# Mutating an antibody Fv against a Raoultibacter RelE/ParE family toxin

The target was a RelE/ParE family toxin from a type II toxin-antitoxin system of Raoultibacter. The site combined a short strand and the loop leading into it with neighbouring helices that offered both hydrophobic and basic side chains.

Target sequence: MIFLAVRLTMLDYVIGPAMRKDLKKIKSKDLAQIISAAIDSIREDPSCGTAKVGDLAGLVVYRFSHKGVSYRLGYYYSSERSAIVFSLFDTREDFYSRAKRVYDPKTLDASGSSVS

Starting Fv sequence: VH: EVQLVESGGGLVQPGGSLRLSCAASGFTFRTQFMTWVRQAPGKGLEWVSYISPGGSSTYYADSVKGRFTISRDNSKNTLYLQMNSLRAEDTAVYYCARPKRFWSPGDFDVWGQGTLVTVSS VL: DIQMTQSPSSLSASVGDRVTITCQASQDIDDFLNWYQQKPGKAPKLLIYDATNLQTGVPSRFSGSGSGTDFTFTISSLQPEDIATYYCQQSYGYPATFGQGTKVEIK

Predicted structure:
Amino acid sequence: MIFLAVRLTMLDYVIGPAMRKDLKKIKSKDLAQIISAAIDSIREDPSCGTAKVGDLAGLVVYRFSHKGVSYRLGYYYSSERSAIVFSLFDTREDFYSRAKRVYDPKTLDASGSSVS
Amino acid sequence: EVQLVESGGGLVQPGGSLRLSCAASGFTFRTQFMTWVRQAPGKGLEWVSYISPGGSSTYYADSVKGRFTISRDNSKNTLYLQMNSLRAEDTAVYYCARPKRFWSPGDFDVWGQGTLVTVSS
Amino acid sequence: DIQMTQSPSSLSASVGDRVTITCQASQDIDDFLNWYQQKPGKAPKLLIYDATNLQTGVPSRFSGSGSGTDFTFTISSLQPEDIATYYCQQSYGYPATFGQGTKVEIK
């Protein structure tokens, strides 16, 4: 059982409200599969993203490219939920401006999306 | 074939307890958010409870909070609902359901057949 | 919680008639709105997701429209097998609440 727990190492997760809206817009099956794989990678090793500082402190950002487009996937760990909260997904061009409007490290709670 | 099968319903007195099971097959259960939905006889659908894929994050309707516990055993592909302190208003058919998209709290495209819980003196 | 209000609560129509059911959300839910059909003694069946998208295997006489707070479900030509109760559901947030249902009968 300990062996199995170490094997699975994958953290539990939830999808925040902004992230649900972002994922709903994805119509490409290929892109959806890549996003699912990124979620699994982050759950196996949350340090694979880049921890942000300053006004985005507490947010971690995972980067990837698909068909010439650069994407960003934002997440953080919620101790209240014992889970990673996936909070935002967008292209590089739009991600950080959206994150600064939506994400407030002072109000970040277990839900990670007290505002959407 | 994707399938959900509920069991464990029955007749119970007020204040009693009952545990429902939902056996899943034909899909990767451990990656899915899972939901219980109930329907009182002759009434509409009511969302009851939601559980994250790893089981650590749960949500309950106010009407059942503190009395019901949702859980899962991913090694057995089984979802559970522990119902304690049962009341007459908990009488319903209980369905387990799976969202069409893994990230959605709704849009349930797979439902079990339901299991009837009757709470009666 | 987001309240979903359906109208009418019941209706009777003739075979071949156009049937319209409305659903109103207590707040803006974008297009996160689903429609289900439920026949007596059966589990609900998803017909439409994201307000307008027809689920695979669902006949084209079923359609949905709307966004924001006001949504419409239409059966373009009612068939005998469409006798059922229809529910809307928001999937914008937790809990993913349902409307009260609309019972559709043949007169």
């Amino acid at each position: 059982m300990i062996f199995l727990a170490v094997r699975l190492t994958m953290l539990d997760y939830v999808i925040g409200p902004a992230m649900r809206k972002d994922l709903k817009k994805i119509k490409s099956k290929d892109l959806a599969q890549i996003i699912s794989a990124a979620i699994d990678s982050i759950r196996e090793d949350p340090s694979c993203g880049t921890a942000k500082v300053g006004d985005l402190a507490g947010l971690v950002v995972y980067r990837f490219s698909h068909k010439g487009v650069s994407y960003r996937l934002g997440y953080y760990y919620s101790s209240e939920r014992s889970a990673i909260v996936f909070s935002l997904f967008d292209t590089r061009e739009d991600f950080y401006s959206r994150a600064k409007r939506v994400y407030d490290p002072k109000t970040l709670d277990a839900s990670g999306s007290s505002v959407s | 074939e994707v399938q959900l099968v509920e069991s464990g319903g029955g007749l119970v007195q007020p204040g009693g307890s009952l545990r429902l099971s939902c056996a899943a097959s034909g899909f990767t259960f451990r990656t899915q958010f899972m939901t219980w939905v109930r329907q009182a006889p002759g009434k509409g659908l009511e969302w009851v409870s939601y559980i994250s894929p790893g089981g650590s994050s749960t949500y309950y309707a106010d009407s059942v909070k503190g009395r019901f516990t949702i859980s899962r055993d991913n090694s057995k592909n089984t979802l559970y609902l522990q119902m304690n302190s049962l009341r007459a208003e908990d009488t319903a058919v209980y369905y387990c359901a799976r969202p069409k998209r893994f990230w959605s709290p709704g849009d349930f495209d797979v439902w079990g057949q339901g299991t009837l819980v009757t709470v009666s003196s | 919680d987001i309240q979903m209000t359906q109208s009418p609560s019941s209706l009777s129509a003739s075979v071949g008639d156009r049937v319209t059911i409305t659903c109103q959300a207590s707040q803006d839910i974008d297009d996160f709105l689903n429609w289900y059909q439920q026949k007596p003694g059966k589990a609900p069946k998803l017909l439409i997701y994201d307000a307008t998208n027809l689920q695979t295997g669902v006949p084209s006489r079923f359609s949905g429209s709307g966004s924001g707070t006001d949504f419409t479900f239409t059966i373009s030509s009612l068939q005998p097998e469409d006798i059922a109760t229809y529910y809307c559901q928001q999937s914008y947030g937790y809990p993913a609440t349902f409307g009260q249902g609309t019972k559709v009968e043949i007169k």

All structures and binding outcomes here were predicted from models of the complex, and none was measured. Binder residues carry H: or L: for the heavy or light chain, while target residues have no prefix. Numbering runs sequentially along each chain and follows no antibody scheme.

In the starting model, CDR-H2 gathered around Asp12 in the target loop, and CDR-H1 met the strand at Tyr13 and Val14. CDR-H3 reached the hydrophobic Ile15, Leu23 and Ile39, while the light chain faced the basic helical residues Arg20, Lys21 and Lys24. Each mutant was built on the running best and compared with it.

## L:p.Phe32His

In simulations of the complex, L:p.Phe32His was predicted to bind less favorably than the running best, at this point the starting design. The CDR-L1 phenylalanine had rested against Lys21 and Lys24. Histidine stayed against Lys24 and formed a hydrogen bond with it, but lost Lys21. Much of a lysine side chain is hydrocarbon, so the new bond probably did not repay the loss of nonpolar coverage. The mutation was dropped.

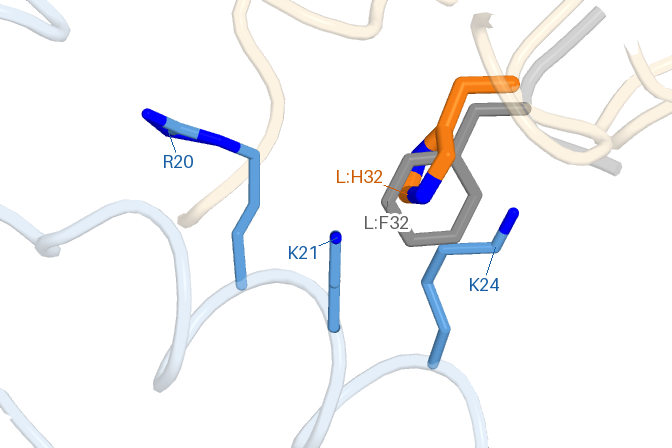
L:p.Phe32His beside Arg20, Lys21 and Lys24, with the old side chain in gray, the new one in orange and target residues in blue. The close-ups each come from a single predicted structure, whose polar contacts are dashed; the text counts only contacts that most of the models share.

## L:p.Asp31Glu

The L:p.Asp31Glu mutant was predicted to bind less avidly than the running best and was set aside. The CDR-L1 aspartate had formed a salt bridge with Lys24. Glutamate preserved it and also lay against the lysine, but elsewhere H:Ser57 lost its hydrogen bond to Arg81. That loss, or the cost of ordering a longer side chain, may have outweighed the added contact.

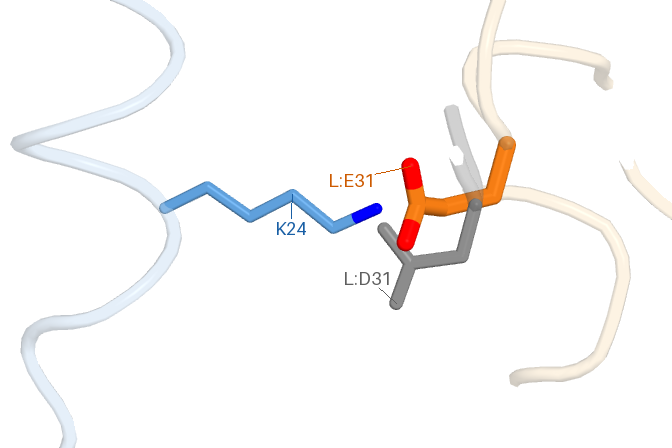
L:p.Asp31Glu shown with target Lys24.

## H:p.Lys100Ile

H:p.Lys100Ile was flagged for a predicted loss of affinity, so the lysine stayed. Neither residue at this CDR-H3 position engaged the target consistently, and the contacts did not explain the result. A branched hydrophobic residue might have altered the conformation of the loop.

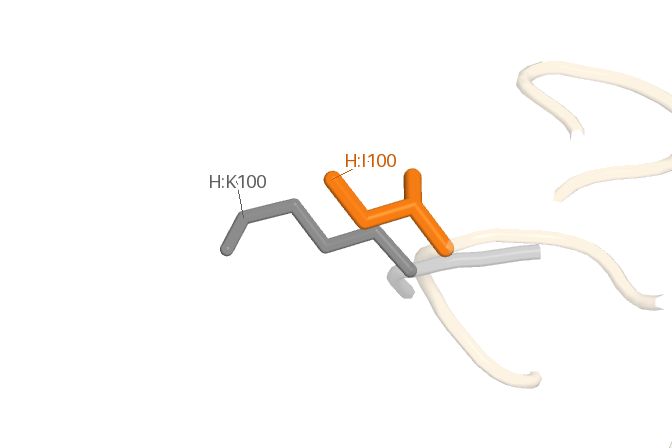
H:p.Lys100Ile, with no target residue near enough to be drawn.

## H:p.Phe33Ile

All told, H:p.Phe33Ile was computed to bind about as well as the running best, and it was not adopted. The CDR-H1 phenylalanine had leaned on Tyr13 and Val14, whereas isoleucine made no lasting contact with the target. The ring's contacts therefore seemed to contribute little on balance.

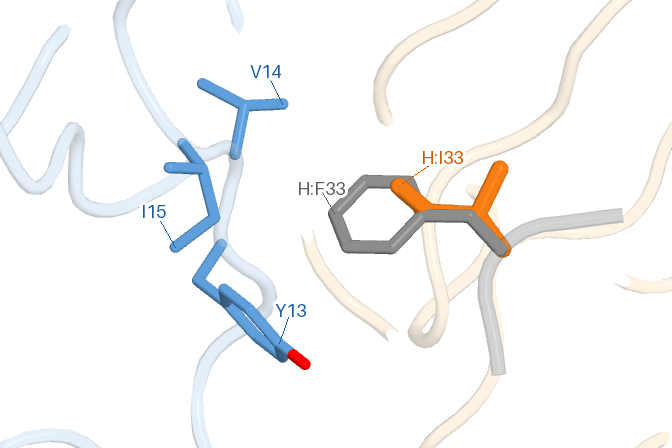
H:p.Phe33Ile beside target Tyr13, Val14 and Ile15.

## H:p.Ser56Pro

In the modelled complex, H:p.Ser56Pro bound far less favorably than the running best and was discarded. This CDR-H2 serine had hydrogen-bonded to Asp12 through both backbone and side chain. It had also bonded to the backbone of Arg81 and Ser82 and nestled against Asp12 and Ser82.

The mutant could not be placed reliably on the target, so its contacts were unknown. Proline lacks an amide hydrogen and a hydroxyl, and it restricts the backbone, any of which could have disrupted this network.

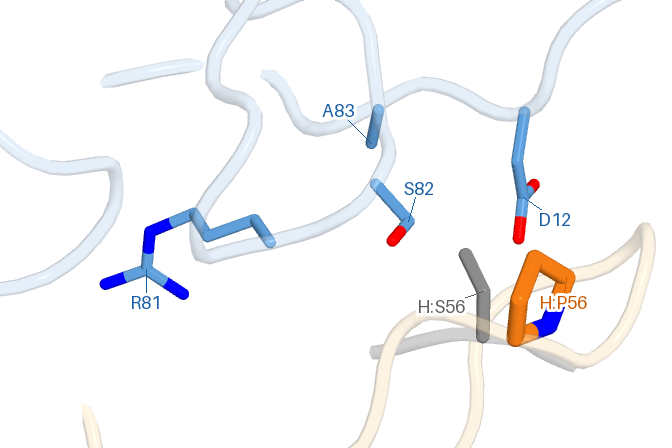
H:p.Ser56Pro with target Asp12, Arg81, Ser82 and Ala83.

## L:p.Asp50Ile

The L:p.Asp50Ile mutant was expected to bind far less avidly than the running best and went no further. The CDR-L2 aspartate had sat against Lys24, and with isoleucine no trustworthy arrangement of the complex emerged. Although the aspartate had shown no salt bridge, its charge plausibly suited this basic surface much better than a branched hydrocarbon did.

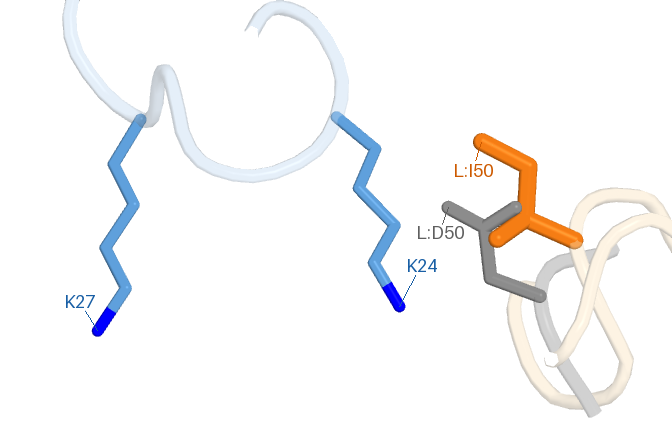
L:p.Asp50Ile near target Lys24 and Lys27.

## H:p.Gly55Arg

The prediction for H:p.Gly55Arg flagged an affinity loss, and glycine was retained. Both residues made a backbone hydrogen bond from CDR-H2 to Asp12, and arginine added no salt bridge despite the nearby carboxylate. The unchanged contacts offered no explanation, though the loop may have favored a backbone geometry more accessible to glycine.

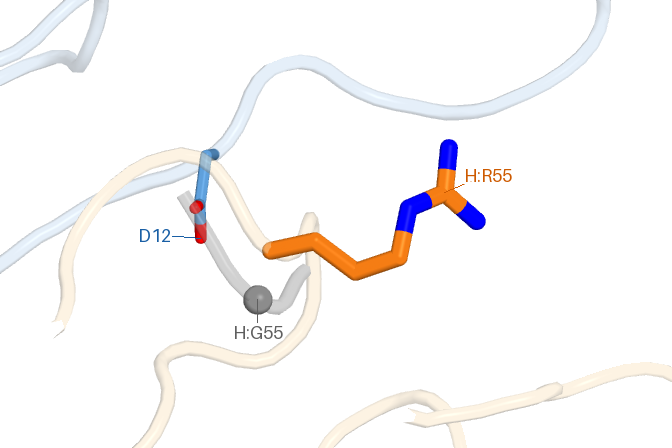
H:p.Gly55Arg next to target Asp12.

## L:p.Phe32Trp

Overall, L:p.Phe32Trp was predicted to bind more strongly, and it became the running best. Tryptophan kept the phenylalanine's contacts with Lys21 and Lys24 and extended the reach of CDR-L1 to Arg20. A broad, electron-rich indole suits both the aliphatic stems and the charged ends of basic side chains. Together with the histidine result, this suggested that the position rewarded aromatic surface area.

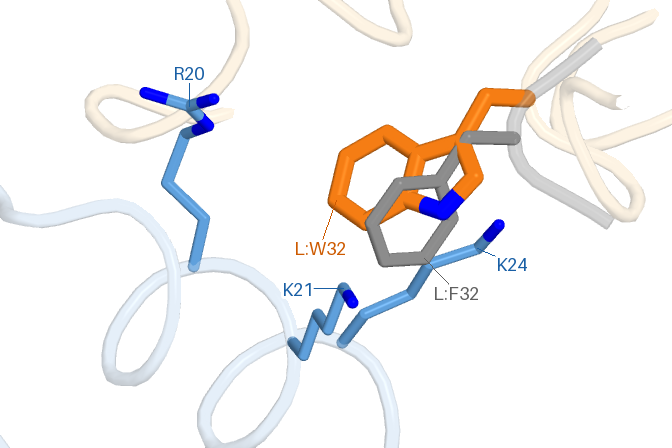
L:p.Phe32Trp with target Arg20, Lys21 and Lys24.

## H:p.Ser56Gly

In simulations, H:p.Ser56Gly was computed to bind less favorably than the running best, which now carried L:Trp32. Glycine preserved the backbone hydrogen bond to Asp12 but gave up the serine's other interactions with Asp12, Arg81 and Ser82. The hydroxyl thus appeared useful, and the larger penalty for proline suggested that the backbone mattered as well. Serine stayed in CDR-H2.

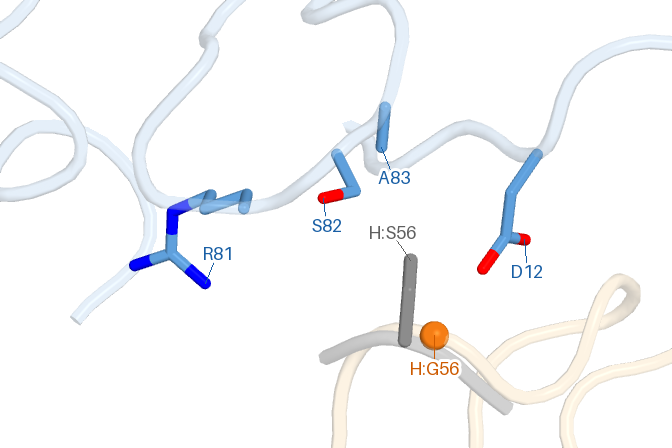
H:p.Ser56Gly beside target Asp12, Arg81, Ser82 and Ala83.

## H:p.Phe33Tyr

By prediction, H:p.Phe33Tyr was likely to bind less avidly than the running best, and it was not kept. Tyrosine exchanged the CDR-H1 ring's contacts with Tyr13 and Val14 for a hydrogen bond to the Tyr13 backbone, while H:Ser56 lost its packing against Ser82. Isoleucine had shed the same ring contacts without evident cost, so the penalty more probably came from accommodating the hydroxyl or disturbing CDR-H2.

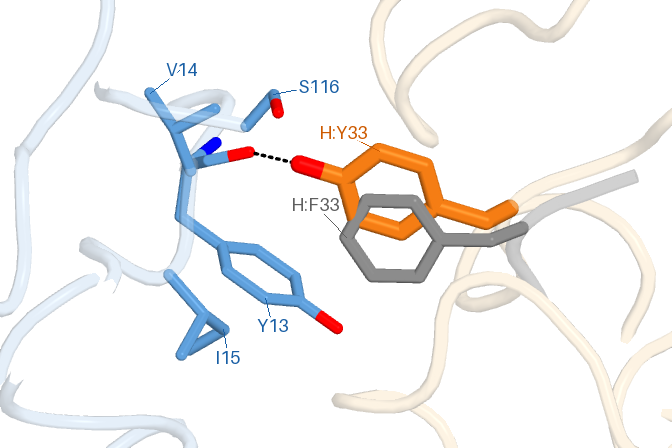
H:p.Phe33Tyr with target Tyr13, Val14, Ile15 and Ser116.

## H:p.Trp103Leu

H:p.Trp103Leu was flagged for a large predicted loss of affinity and was rejected. The CDR-H3 tryptophan had spanned Ile15 on the strand and Arg20, Leu23 and Lys24 on the helix. Leucine reached only Leu23.

H:Pro105 also lost contact with Arg20, although H:Ser104 and L:Ser91 gained backbone hydrogen bonds to that arginine. These bonds apparently could not replace a ring system wide enough to bridge strand and helix.

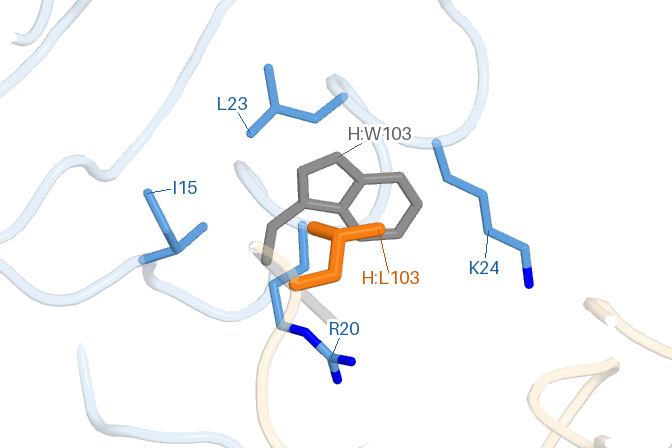
H:p.Trp103Leu among target Ile15, Arg20, Leu23 and Lys24.

## H:p.Phe102Ile

All told, H:p.Phe102Ile was computed to bind more weakly, leaving the running best unchanged. In that design, the CDR-H3 phenylalanine lay against Tyr13, Ile15, Leu23 and Ile39. Isoleucine only grazed Tyr13, Ile15 and Ile39, and H:Ser56 again lost its packing against Ser82. Hydrophobicity alone seemed insufficient, since this patch probably needed the reach and flat face of the ring.

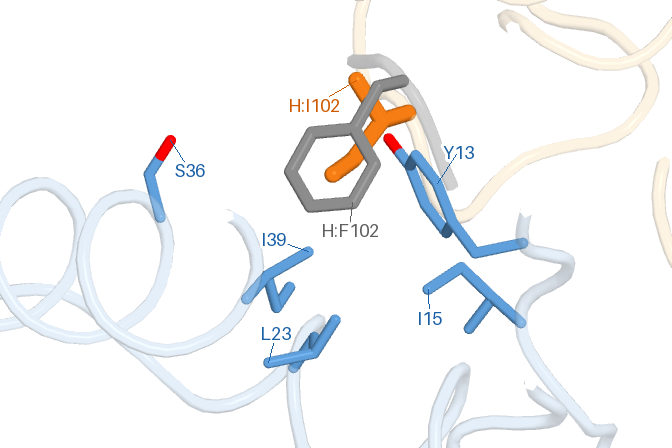
H:p.Phe102Ile with target Tyr13, Ile15, Leu23, Ser36 and Ile39.

## H:p.Ser57Asn

In the simulated complex, H:p.Ser57Asn was predicted to bind more favorably than the running best and was carried forward alongside L:p.Phe32Trp. The CDR-H2 serine had hydrogen-bonded to Arg81. Asparagine bonded to Asp12 and the Arg81 backbone and settled against Val14, its longer amide side chain apparently linking these parts of the site.

Elsewhere, H:Arg30 and H:Thr31 gained backbone hydrogen bonds to Arg43 and Tyr13, respectively. Packing was lost between H:Phe33 and Val14, H:Ser56 and Ser82, and H:Phe102 and Ile15. Some of the benefit may therefore have come from a wider resettling of the heavy chain.

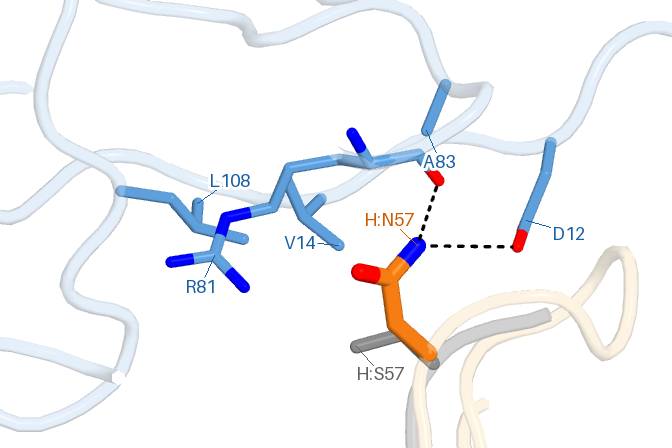
H:p.Ser57Asn beside target Asp12, Val14, Arg81, Ala83 and Leu108.

## H:p.Thr31Ser

The H:p.Thr31Ser mutant was expected to bind more avidly than the running best and replaced it. Serine kept the backbone hydrogen bond from CDR-H1 to Tyr13 and added a hydrogen bond to Asp40 on a target helix. Both residues carry a hydroxyl, so removing threonine's methyl group presumably freed it to turn toward the carboxylate.

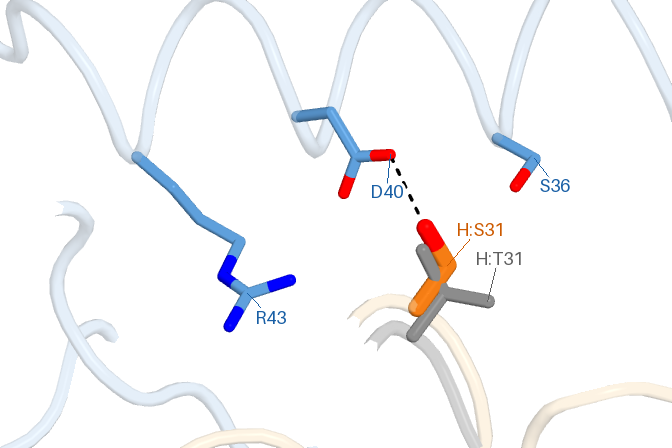
H:p.Thr31Ser near target Ser36, Asp40 and Arg43.

## H:p.Thr31Ser + H:p.Ser57Asn + L:p.Phe32Trp

The best design overall was H:p.Thr31Ser + H:p.Ser57Asn + L:p.Phe32Trp. It was predicted to bind far more favorably than the starting Fv, and its interface was modelled with confidence.

Final Fv sequence: VH: EVQLVESGGGLVQPGGSLRLSCAASGFTFRSQFMTWVRQAPGKGLEWVSYISPGGSNTYYADSVKGRFTISRDNSKNTLYLQMNSLRAEDTAVYYCARPKRFWSPGDFDVWGQGTLVTVSS VL: DIQMTQSPSSLSASVGDRVTITCQASQDIDDWLNWYQQKPGKAPKLLIYDATNLQTGVPSRFSGSGSGTDFTFTISSLQPEDIATYYCQQSYGYPATFGQGTKVEIK

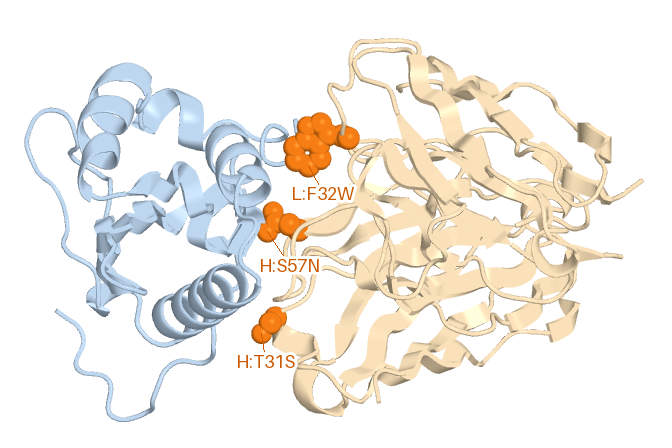
The whole final complex, with the target in pale blue, the binder in pale orange and the side chains that differ from the start as orange spheres.

## What this target wants from a binder

The predictions favored large aromatic side chains over the hydrophobic patch and the basic helix. H:Phe102 covered Tyr13 and Ile39, H:Trp103 bridged Ile15 to Leu23 and Lys24, and L:Trp32 lay along Arg20 and Lys24. Beside Lys24, the short acidic side chains of L:Asp31 and L:Asp50 were preferred to the replacements tried.

Around Asp12, the models favored a compact polar loop with its backbone amides available, built from H:Gly55, the hydroxyl of H:Ser56 and the amide of H:Asn57. Asp40 was better served by the small, unbranched H:Ser31 than by threonine.

The predictions argued most strongly against proline at H:56, leucine at H:103 and isoleucine at L:50. They also disfavored smaller replacements for the rings at H:102 and L:32, glutamate at L:31, arginine at H:55 and isoleucine at H:100. Position H:33 tolerated isoleucine but not tyrosine. New hydrogen bonds accompanied predicted gains where they extended an existing polar network, but not where they came at the expense of the mutated ring's own packing.